A methionine on a short helix of the target, a bacterial ferredoxin, lay at the heart of a site that also took in cysteine-bearing loops and several acidic side chains. A 93-residue helical minibinder was mutated against this surface, each variant being made from, and compared with, the best design so far. All structures and binding effects were computed, and experiments might show otherwise.

Target sequence: MTPPAATDRDGAPEGEEGAMRVRVDTDKCCGSGMCVLTAPDVFDQRDEDGIVRLLDERPPEHAWPDVREAAVGCPAQAIEADED

Starting binder sequence: RISRKDLLKRQVRFAINNKKHFIDVLKLEIKFIKERLKDEGFSKKDKEILKRFIKKMFGLKEEILDLFEEQGVDEDLKDFMKKIIKELKDILN

Predicted starting complex, target first:
């Protein structure tokens, strides 16, 4: 009896369907707000201190250029975008 | 979905309520940009991405300054934002 192969394929892939995975380090974040202004579908910020809040850790491909800009331009380097 | 104008108004509100922090962040942004543009380990591809980001930042800061003037924000914030915008313009040239 072989295990059903569909179980592994129905699960989230290892984050690599030609996809981008976004992570934020709230401890590093300086509250610039540029990430929210650059990619508002992916990032938000807390009202009280401007610290980044991640809305979508696997954004759609059309958002990837904006995410790359936000990550490269973050003065605190608080945003990581892994592309596989 | 929050509009771009509403996002900018949030930035203005944050600046009014956290003036020193907002100014410190603006200083950090400029320092970071200048250091990255001259960083020899920073790839040409990433420099191209950074330049697109700087152009976007310049336009967004101009819009924020317009809102500062519309809402009568104090002179310190307006003057400092004008300085930052000029520095960004010089960097883009």
């Amino acid at each position: 009896m072989t295990p059903p192969a569909a179980t592994d394929r129905d699960g989230a892939p290892e984050g690599e369907e030609g996809a981008m995975r976004v992570r934020v380090d709230t401890d590093k974040c300086c509250g610039s707000g540029m990430c929210v202004l650059t990619a508002p579908d992916v990032f938000d910020q807390r009202d009280e201190d401007g610290i980044v809040r991640l809305l979508d850790e696997r954004p759609p491909e059309h958002a990837w250029p904006d995410v790359r800009e936000a990550a490269v331009g973050c003065p605190a380097q608080a945003i990581e975008a892994d592309e596989d | 979905r929050i509009s771009r104008k509403d996002l900018l108004k949030r930035q203005v509100r944050f600046a009014i309520n956290n003036k020193k922090h907002f100014i410190d962040v603006l200083k950090l942004e400029i320092k970071f940009i200048k250091e990255r543009l001259k960083d020899e380990g920073f790839s040409k591809k990433d420099k191209e991405i950074l330049k697109r980001f700087i152009k976007k930042m310049f336009g967004l800061k101009e819009e924020i300054l317009d809102l500062f003037e519309e809402q009568g924000v104090d002179e310190d914030l307006k003057d400092f934002m004008k300085k930052i915008i000029k520095e960004l313009k010089d960097i883009l040239n």

## Variant 1: L7V/K56M

L7V/K56M was predicted to weaken binding greatly. In the binder's third helix, Met56 still touched target Thr38 but lacked the lysine's salt bridges to Asp66 and Glu69. In its first helix, Val7 kept target Val36 and exchanged Pro40 for Leu37. The lost charge was a plausible cause, although the mutations were not separated.

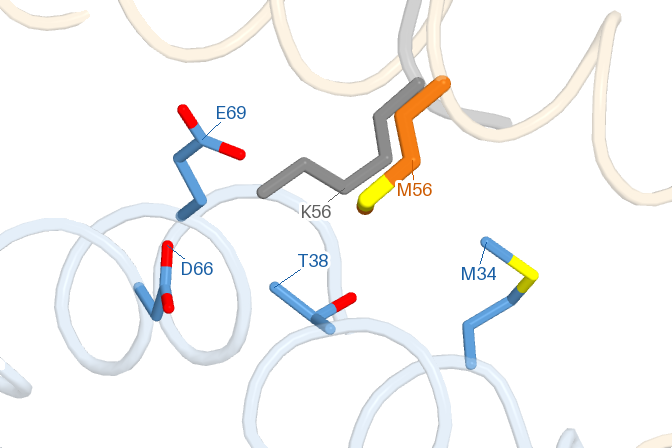
K56M, with the old side chain gray, the new one orange, and target Met34, Thr38, Asp66 and Glu69 blue. Each close-up shows one of several predicted models, with close polar atoms joined by dashes; the description keeps to bonds found in a majority of the models.

## Variant 2: H21Q

H21Q was predicted to be harmless, but offered no gain and was not kept. Glutamine reproduced the hydrogen bond from the binder's second helix to the backbone of target Cys30, suggesting that either polar side chain could serve.

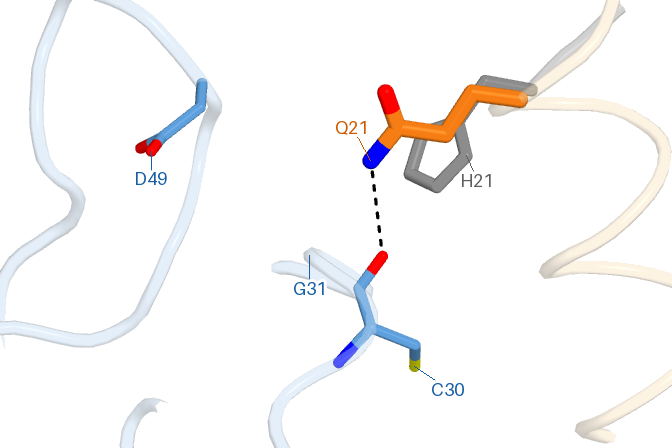
H21Q beside target Cys30, Gly31 and Asp49.

## Variant 3: K56P

K56P was expected to hurt badly. Proline gave up the contact with target Thr38 and the salt bridges to Asp66 and Glu69, and only grazed Met34 and Leu37. Besides removing the charge, it may have distorted the binder's third helix, since proline cannot donate a backbone hydrogen bond.

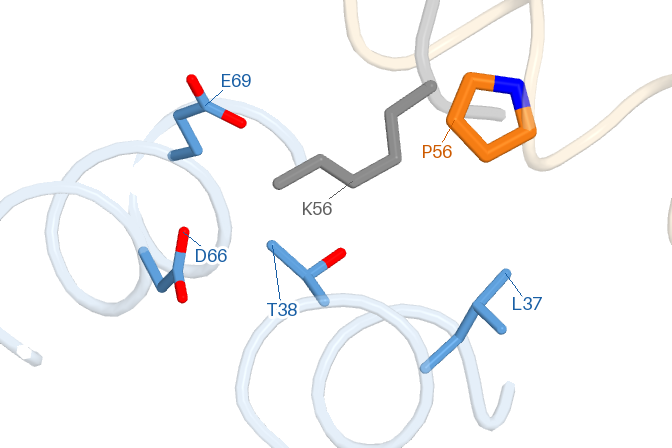
K56P with target Leu37, Thr38, Asp66 and Glu69.

## Variant 4: F14Y/I49M

F14Y/I49M was less likely to bind, by the model. Binder Phe14 had rested against target Asp49 and Gly50, whereas tyrosine found no lasting partner. Binder Met49 retained target Arg68 and Val72 but lost Glu69. Either mutation could have been responsible.

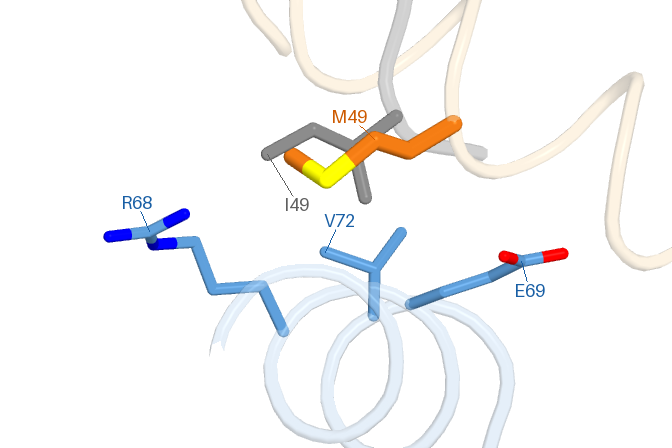
I49M with target Arg68, Glu69 and Val72.

## Variant 5: Q11N

Q11N left predicted binding about the same and was not adopted. Binder Gln11 had touched target Leu37 and hydrogen-bonded to Gln45. The shorter asparagine bonded instead to the backbone of target Ser32, while binder Glu29 lost its bond to that serine. These changes may have roughly cancelled.

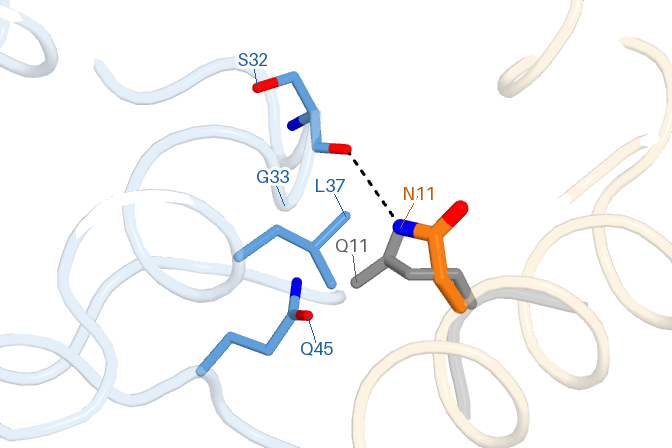
Q11N among target Ser32, Gly33, Leu37 and Gln45.

## Variant 6: L50F

L50F was predicted to be harmful. Binder Leu50, in the third helix, had met target Val72, and the larger ring reached Gly73 as well. However, binder Arg36 lost its hydrogen bond to target Gln77, so the added bulk may have disturbed neighbouring interactions.

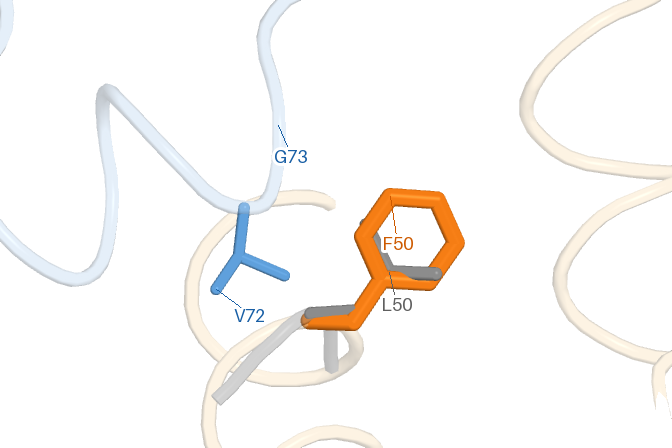
L50F beside target Val72 and Gly73.

## Variant 7: R1Y

The R1Y variant was expected to be a weaker binder. Arg1, at the binder's amino terminus, had formed a salt bridge with target Asp41, while tyrosine made no persistent contact. A neutral ring was probably a poor partner for this carboxylate.

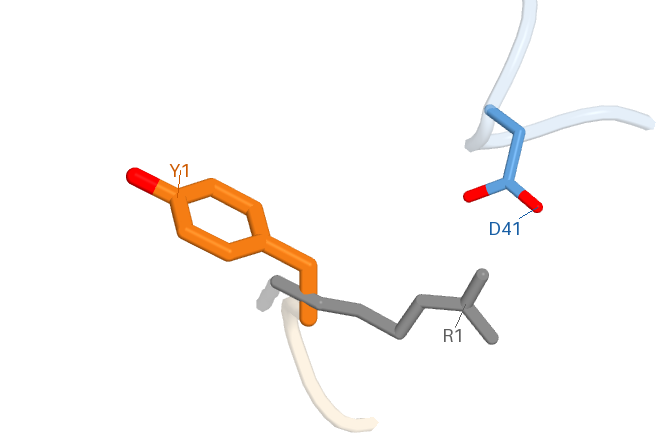
R1Y and target Asp41.

## Variant 8: Q11L/E29K

Q11L/E29K was far less likely to bind, by the model. Binder Gln11 and Glu29 had hydrogen-bonded to target Gln45 and Ser32, respectively. With one amide removed and one charge reversed, the binder could not be placed reliably on the target, leaving no new contacts to interpret.

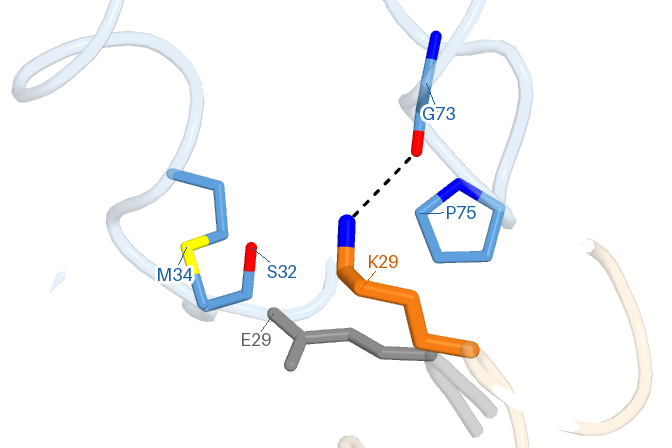
E29K with target Ser32, Met34, Gly73 and Pro75.

## Variant 9: R10V/F53Y

R10V/F53Y was predicted to be very harmful. Binder Arg10 had made salt bridges to target Asp44 and Asp47 and a hydrogen bond to the Gln45 backbone, whereas valine merely touched Asp47. Binder Tyr53 preserved the packing against target Met34, Glu69 and Gly73. The contacts pointed to the lost arginine, though a cost from tyrosine could not be excluded.

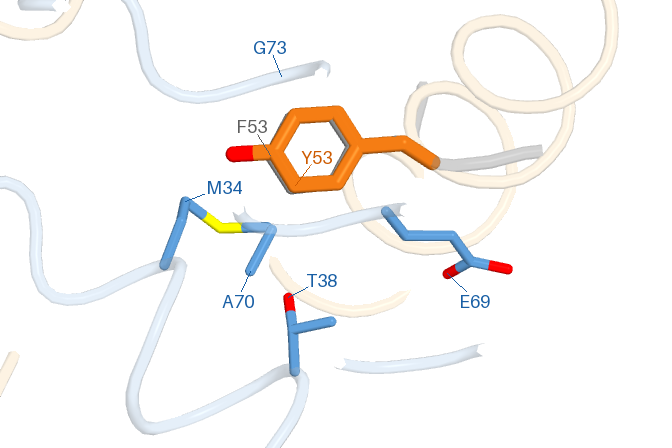
F53Y with target Met34, Thr38, Glu69, Ala70 and Gly73.

## Variant 10: F32W

F32W was predicted to weaken binding. Phe32, in the binder's second helix, had covered target Gly73, Cys74, Pro75 and Gln77, and tryptophan kept only the last two. Hydrogen bonds from binder Glu29 and Arg36 also disappeared, suggesting that the double ring fitted poorly against this loop.

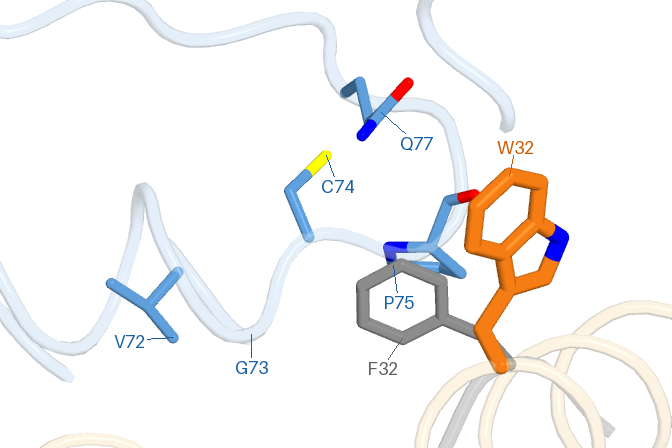
F32W against target Val72, Gly73, Cys74, Pro75 and Gln77.

## Variant 11: F32Y/L60F

F32Y/L60F was predicted to strengthen binding and became the best design so far. Binder Tyr32 kept the phenylalanine's contacts, reached target Val72, and hydrogen-bonded to the Val72 backbone and Gln77. Binder Phe60, like the leucine before it, lay against target Met34 and Leu37. The new hydroxyl, the larger hydrophobic surface or both may have contributed.

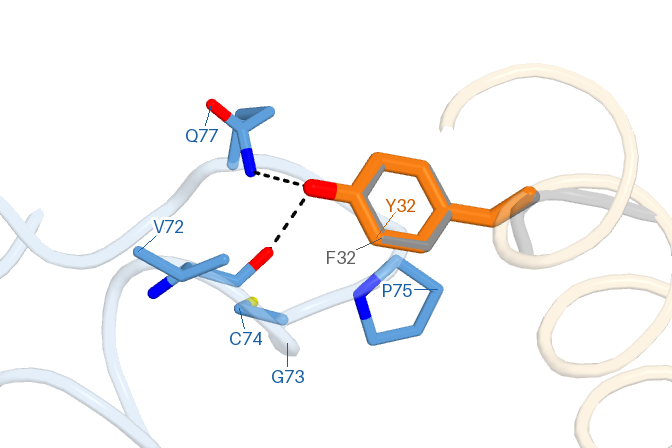
F32Y against target Val72, Gly73, Cys74, Pro75 and Gln77.

## Variant 12: L7I

L7I was expected to make little difference and was not retained. Binder Leu7, which by then touched only target Pro40, gave way to an isoleucine against Val36 and Leu37. Binder Gln11 also gained a hydrogen bond to the target's Gly33 backbone, without evident benefit.

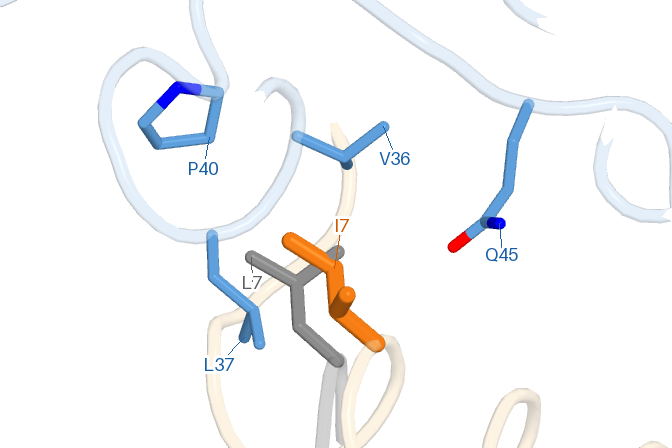
L7I near target Val36, Leu37, Pro40 and Gln45.

## Variant 13: F14N

F14N was predicted to be harmless, and the best design so far stayed unchanged. Asparagine lost the binder ring's contacts with target Asp49 and Gly50, which suggested that phenylalanine had contributed little overall at this acidic turn.

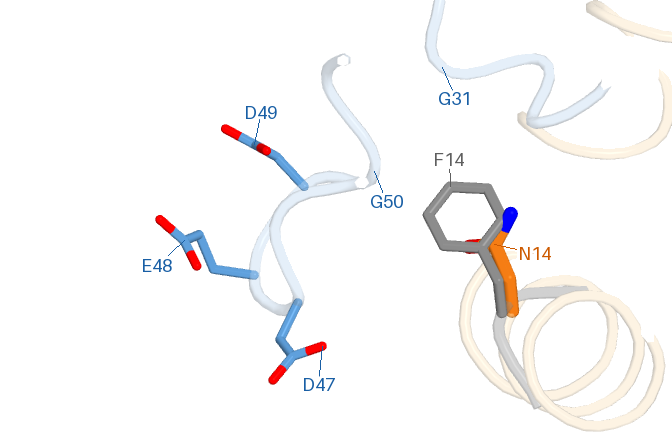
F14N near target Gly31, Asp47, Glu48, Asp49 and Gly50.

## Variant 14: E29N/Y32W

E29N/Y32W was expected to be a much weaker binder. Binder Trp32 lost both of the tyrosine's hydrogen bonds and its packing against target Cys74 and Gln77. Binder Asn29 bonded to the target's Gly73 backbone in place of Ser32. Tryptophan again appeared ill suited, although its share of the loss was uncertain.

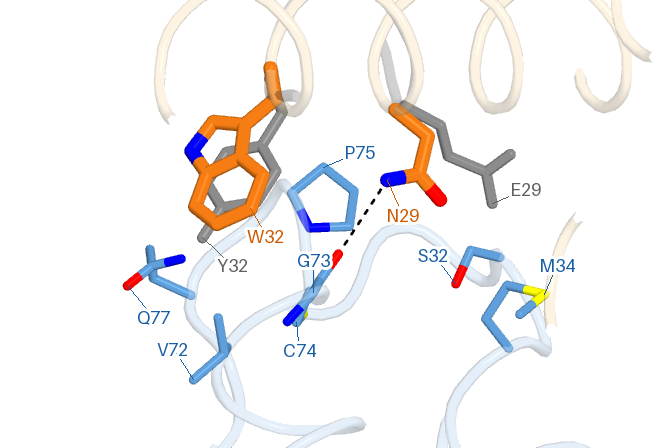
E29N/Y32W with target Ser32, Val72, Gly73, Cys74, Pro75 and Gln77.

## Variant 15: Q11L/K61A

Q11L/K61A was expected to hurt severely. Binder Leu11 still met target Leu37 but could not hydrogen-bond to Gln45, and binder Glu29 lost its bond to target Ser32. Binder Lys61 had only brushed target Met34, and alanine made no stable contact. Leu11 was the likelier cause, but it was never tested alone.

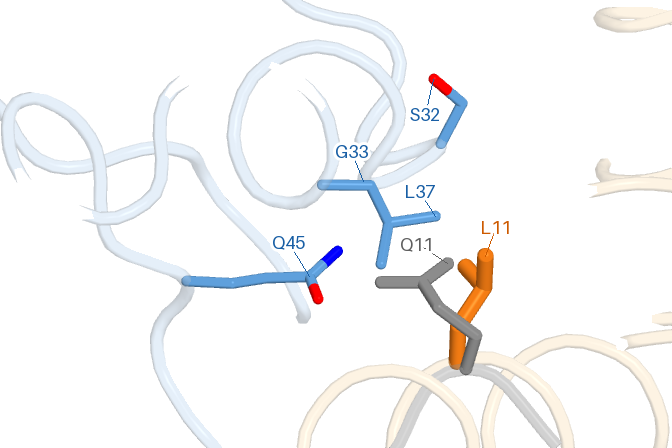
Q11L among target Ser32, Gly33, Leu37 and Gln45.

## Variant 16: F53L

F53L was predicted to weaken binding sharply. Leucine kept target Glu69 and Gly73 but touched Thr38 in place of Met34, and binder Glu29, Leu50 and Lys56 each lost a packing contact. A flat ring against the methionine may have helped seat the binder's third helix.

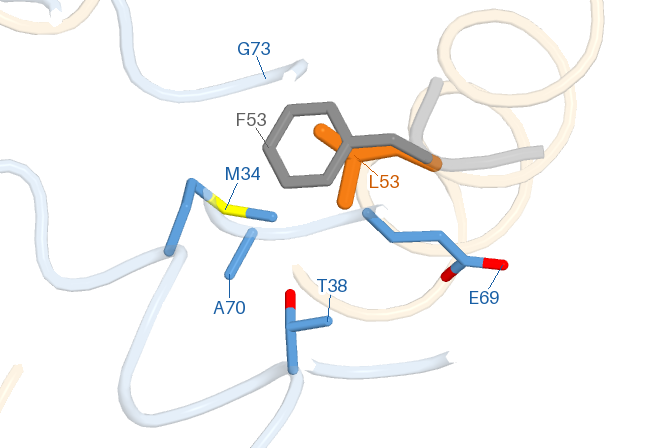
F53L with target Met34, Thr38, Glu69, Ala70 and Gly73.

## Variant 17: L8I/F53H

L8I/F53H was predicted to be helpful, and both mutations were carried forward. Binder His53 maintained the ring contacts with target Met34, Glu69 and Gly73 and added a hydrogen bond to Glu69. Binder Ile8 lost the contact with target Leu37, which binder Leu7 took up. A compact polar ring plausibly suited the nearby carboxylate, but neither mutation was isolated.

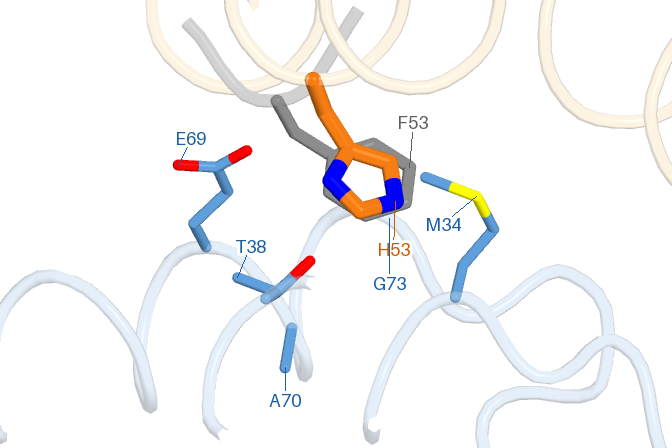
F53H with target Met34, Thr38, Glu69, Ala70 and Gly73.

## Variant 18: Y32I

Y32I made the design much less likely to bind, by the model. Isoleucine touched only target Pro75, losing Gly73, Cys74, Gln77 and the hydrogen bond to the Val72 backbone. New bonds from binder Arg36 to the target backbone apparently could not make up for the missing tyrosine.

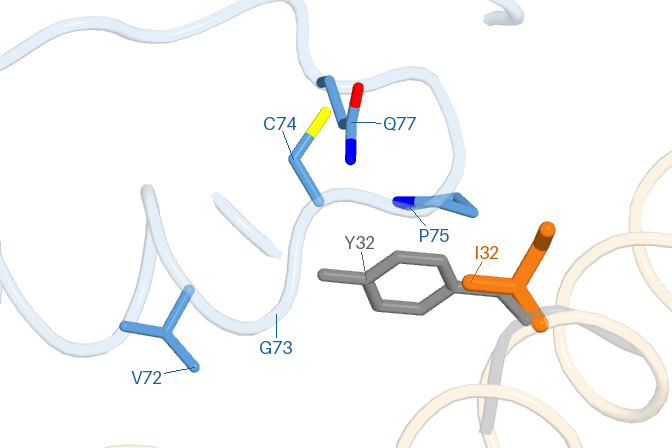
Y32I against target Val72, Gly73, Cys74, Pro75 and Gln77.

## Variant 19: F14L

F14L was expected to help and was kept. Binder Phe14 had by then retained only target Asp49, whereas leucine met both Asp49 and Gly50. The smaller hydrophobic side chain may have fitted the turn more closely than a ring, while supplying packing that asparagine had lacked.

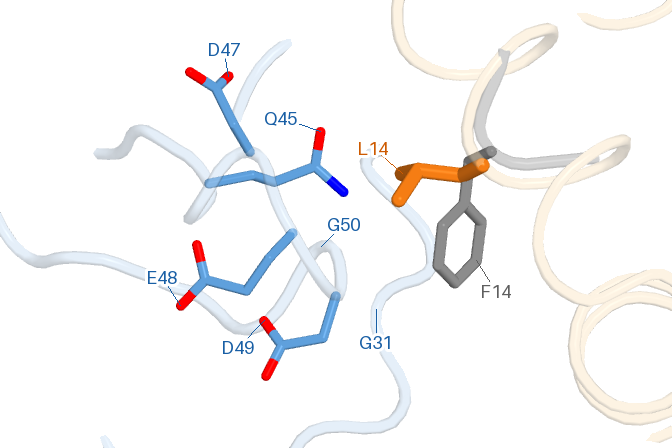
F14L near target Gly31, Gln45, Asp47, Glu48, Asp49 and Gly50.

## Final design

The best design overall carried L8I/F14L/F32Y/F53H/L60F. It was expected to be a far stronger binder than the starting design, and its interface was modelled with confidence.

Final binder sequence: RISRKDLIKRQVRLAINNKKHFIDVLKLEIKYIKERLKDEGFSKKDKEILKRHIKKMFGFKEEILDLFEEQGVDEDLKDFMKKIIKELKDILN

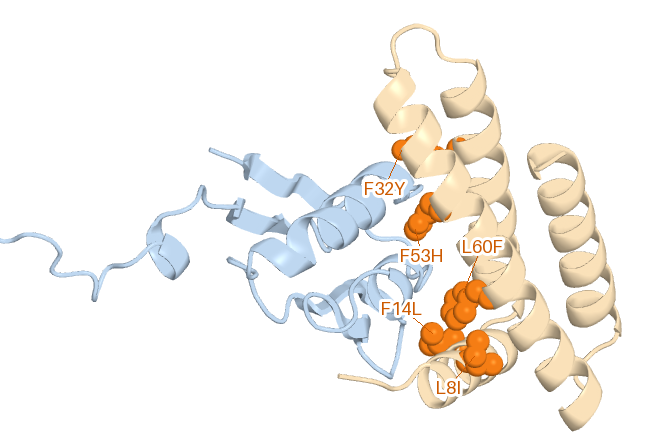
The final complex, with the target pale blue, the binder pale orange, and side chains that differ from the start as orange spheres.

## What the predictions favored

At the centre of the interface, the predictions favored single aromatic rings able to form hydrogen bonds: binder Tyr32 across the target's Val72 to Gln77 stretch, and binder His53 between target Met34 and Glu69. Both arrived with a second mutation. Hydrophobic side chains completed the packing, with binder Met57 and Phe60 on target Met34, and binder Leu14 on target Asp49 and Gly50.

Around this core, the favored designs kept binder Arg1, Arg10 and Lys56 opposite the target's carboxylates, and polar side chains at binder positions 11, 21 and 29. The predictions argued against replacing the rings at binder positions 32 and 53 with aliphatic side chains, and against tryptophan at 32, phenylalanine at 50 or proline at 56. Every variant that removed one of the three positive charges, or placed leucine at position 11, was also predicted to bind more weakly.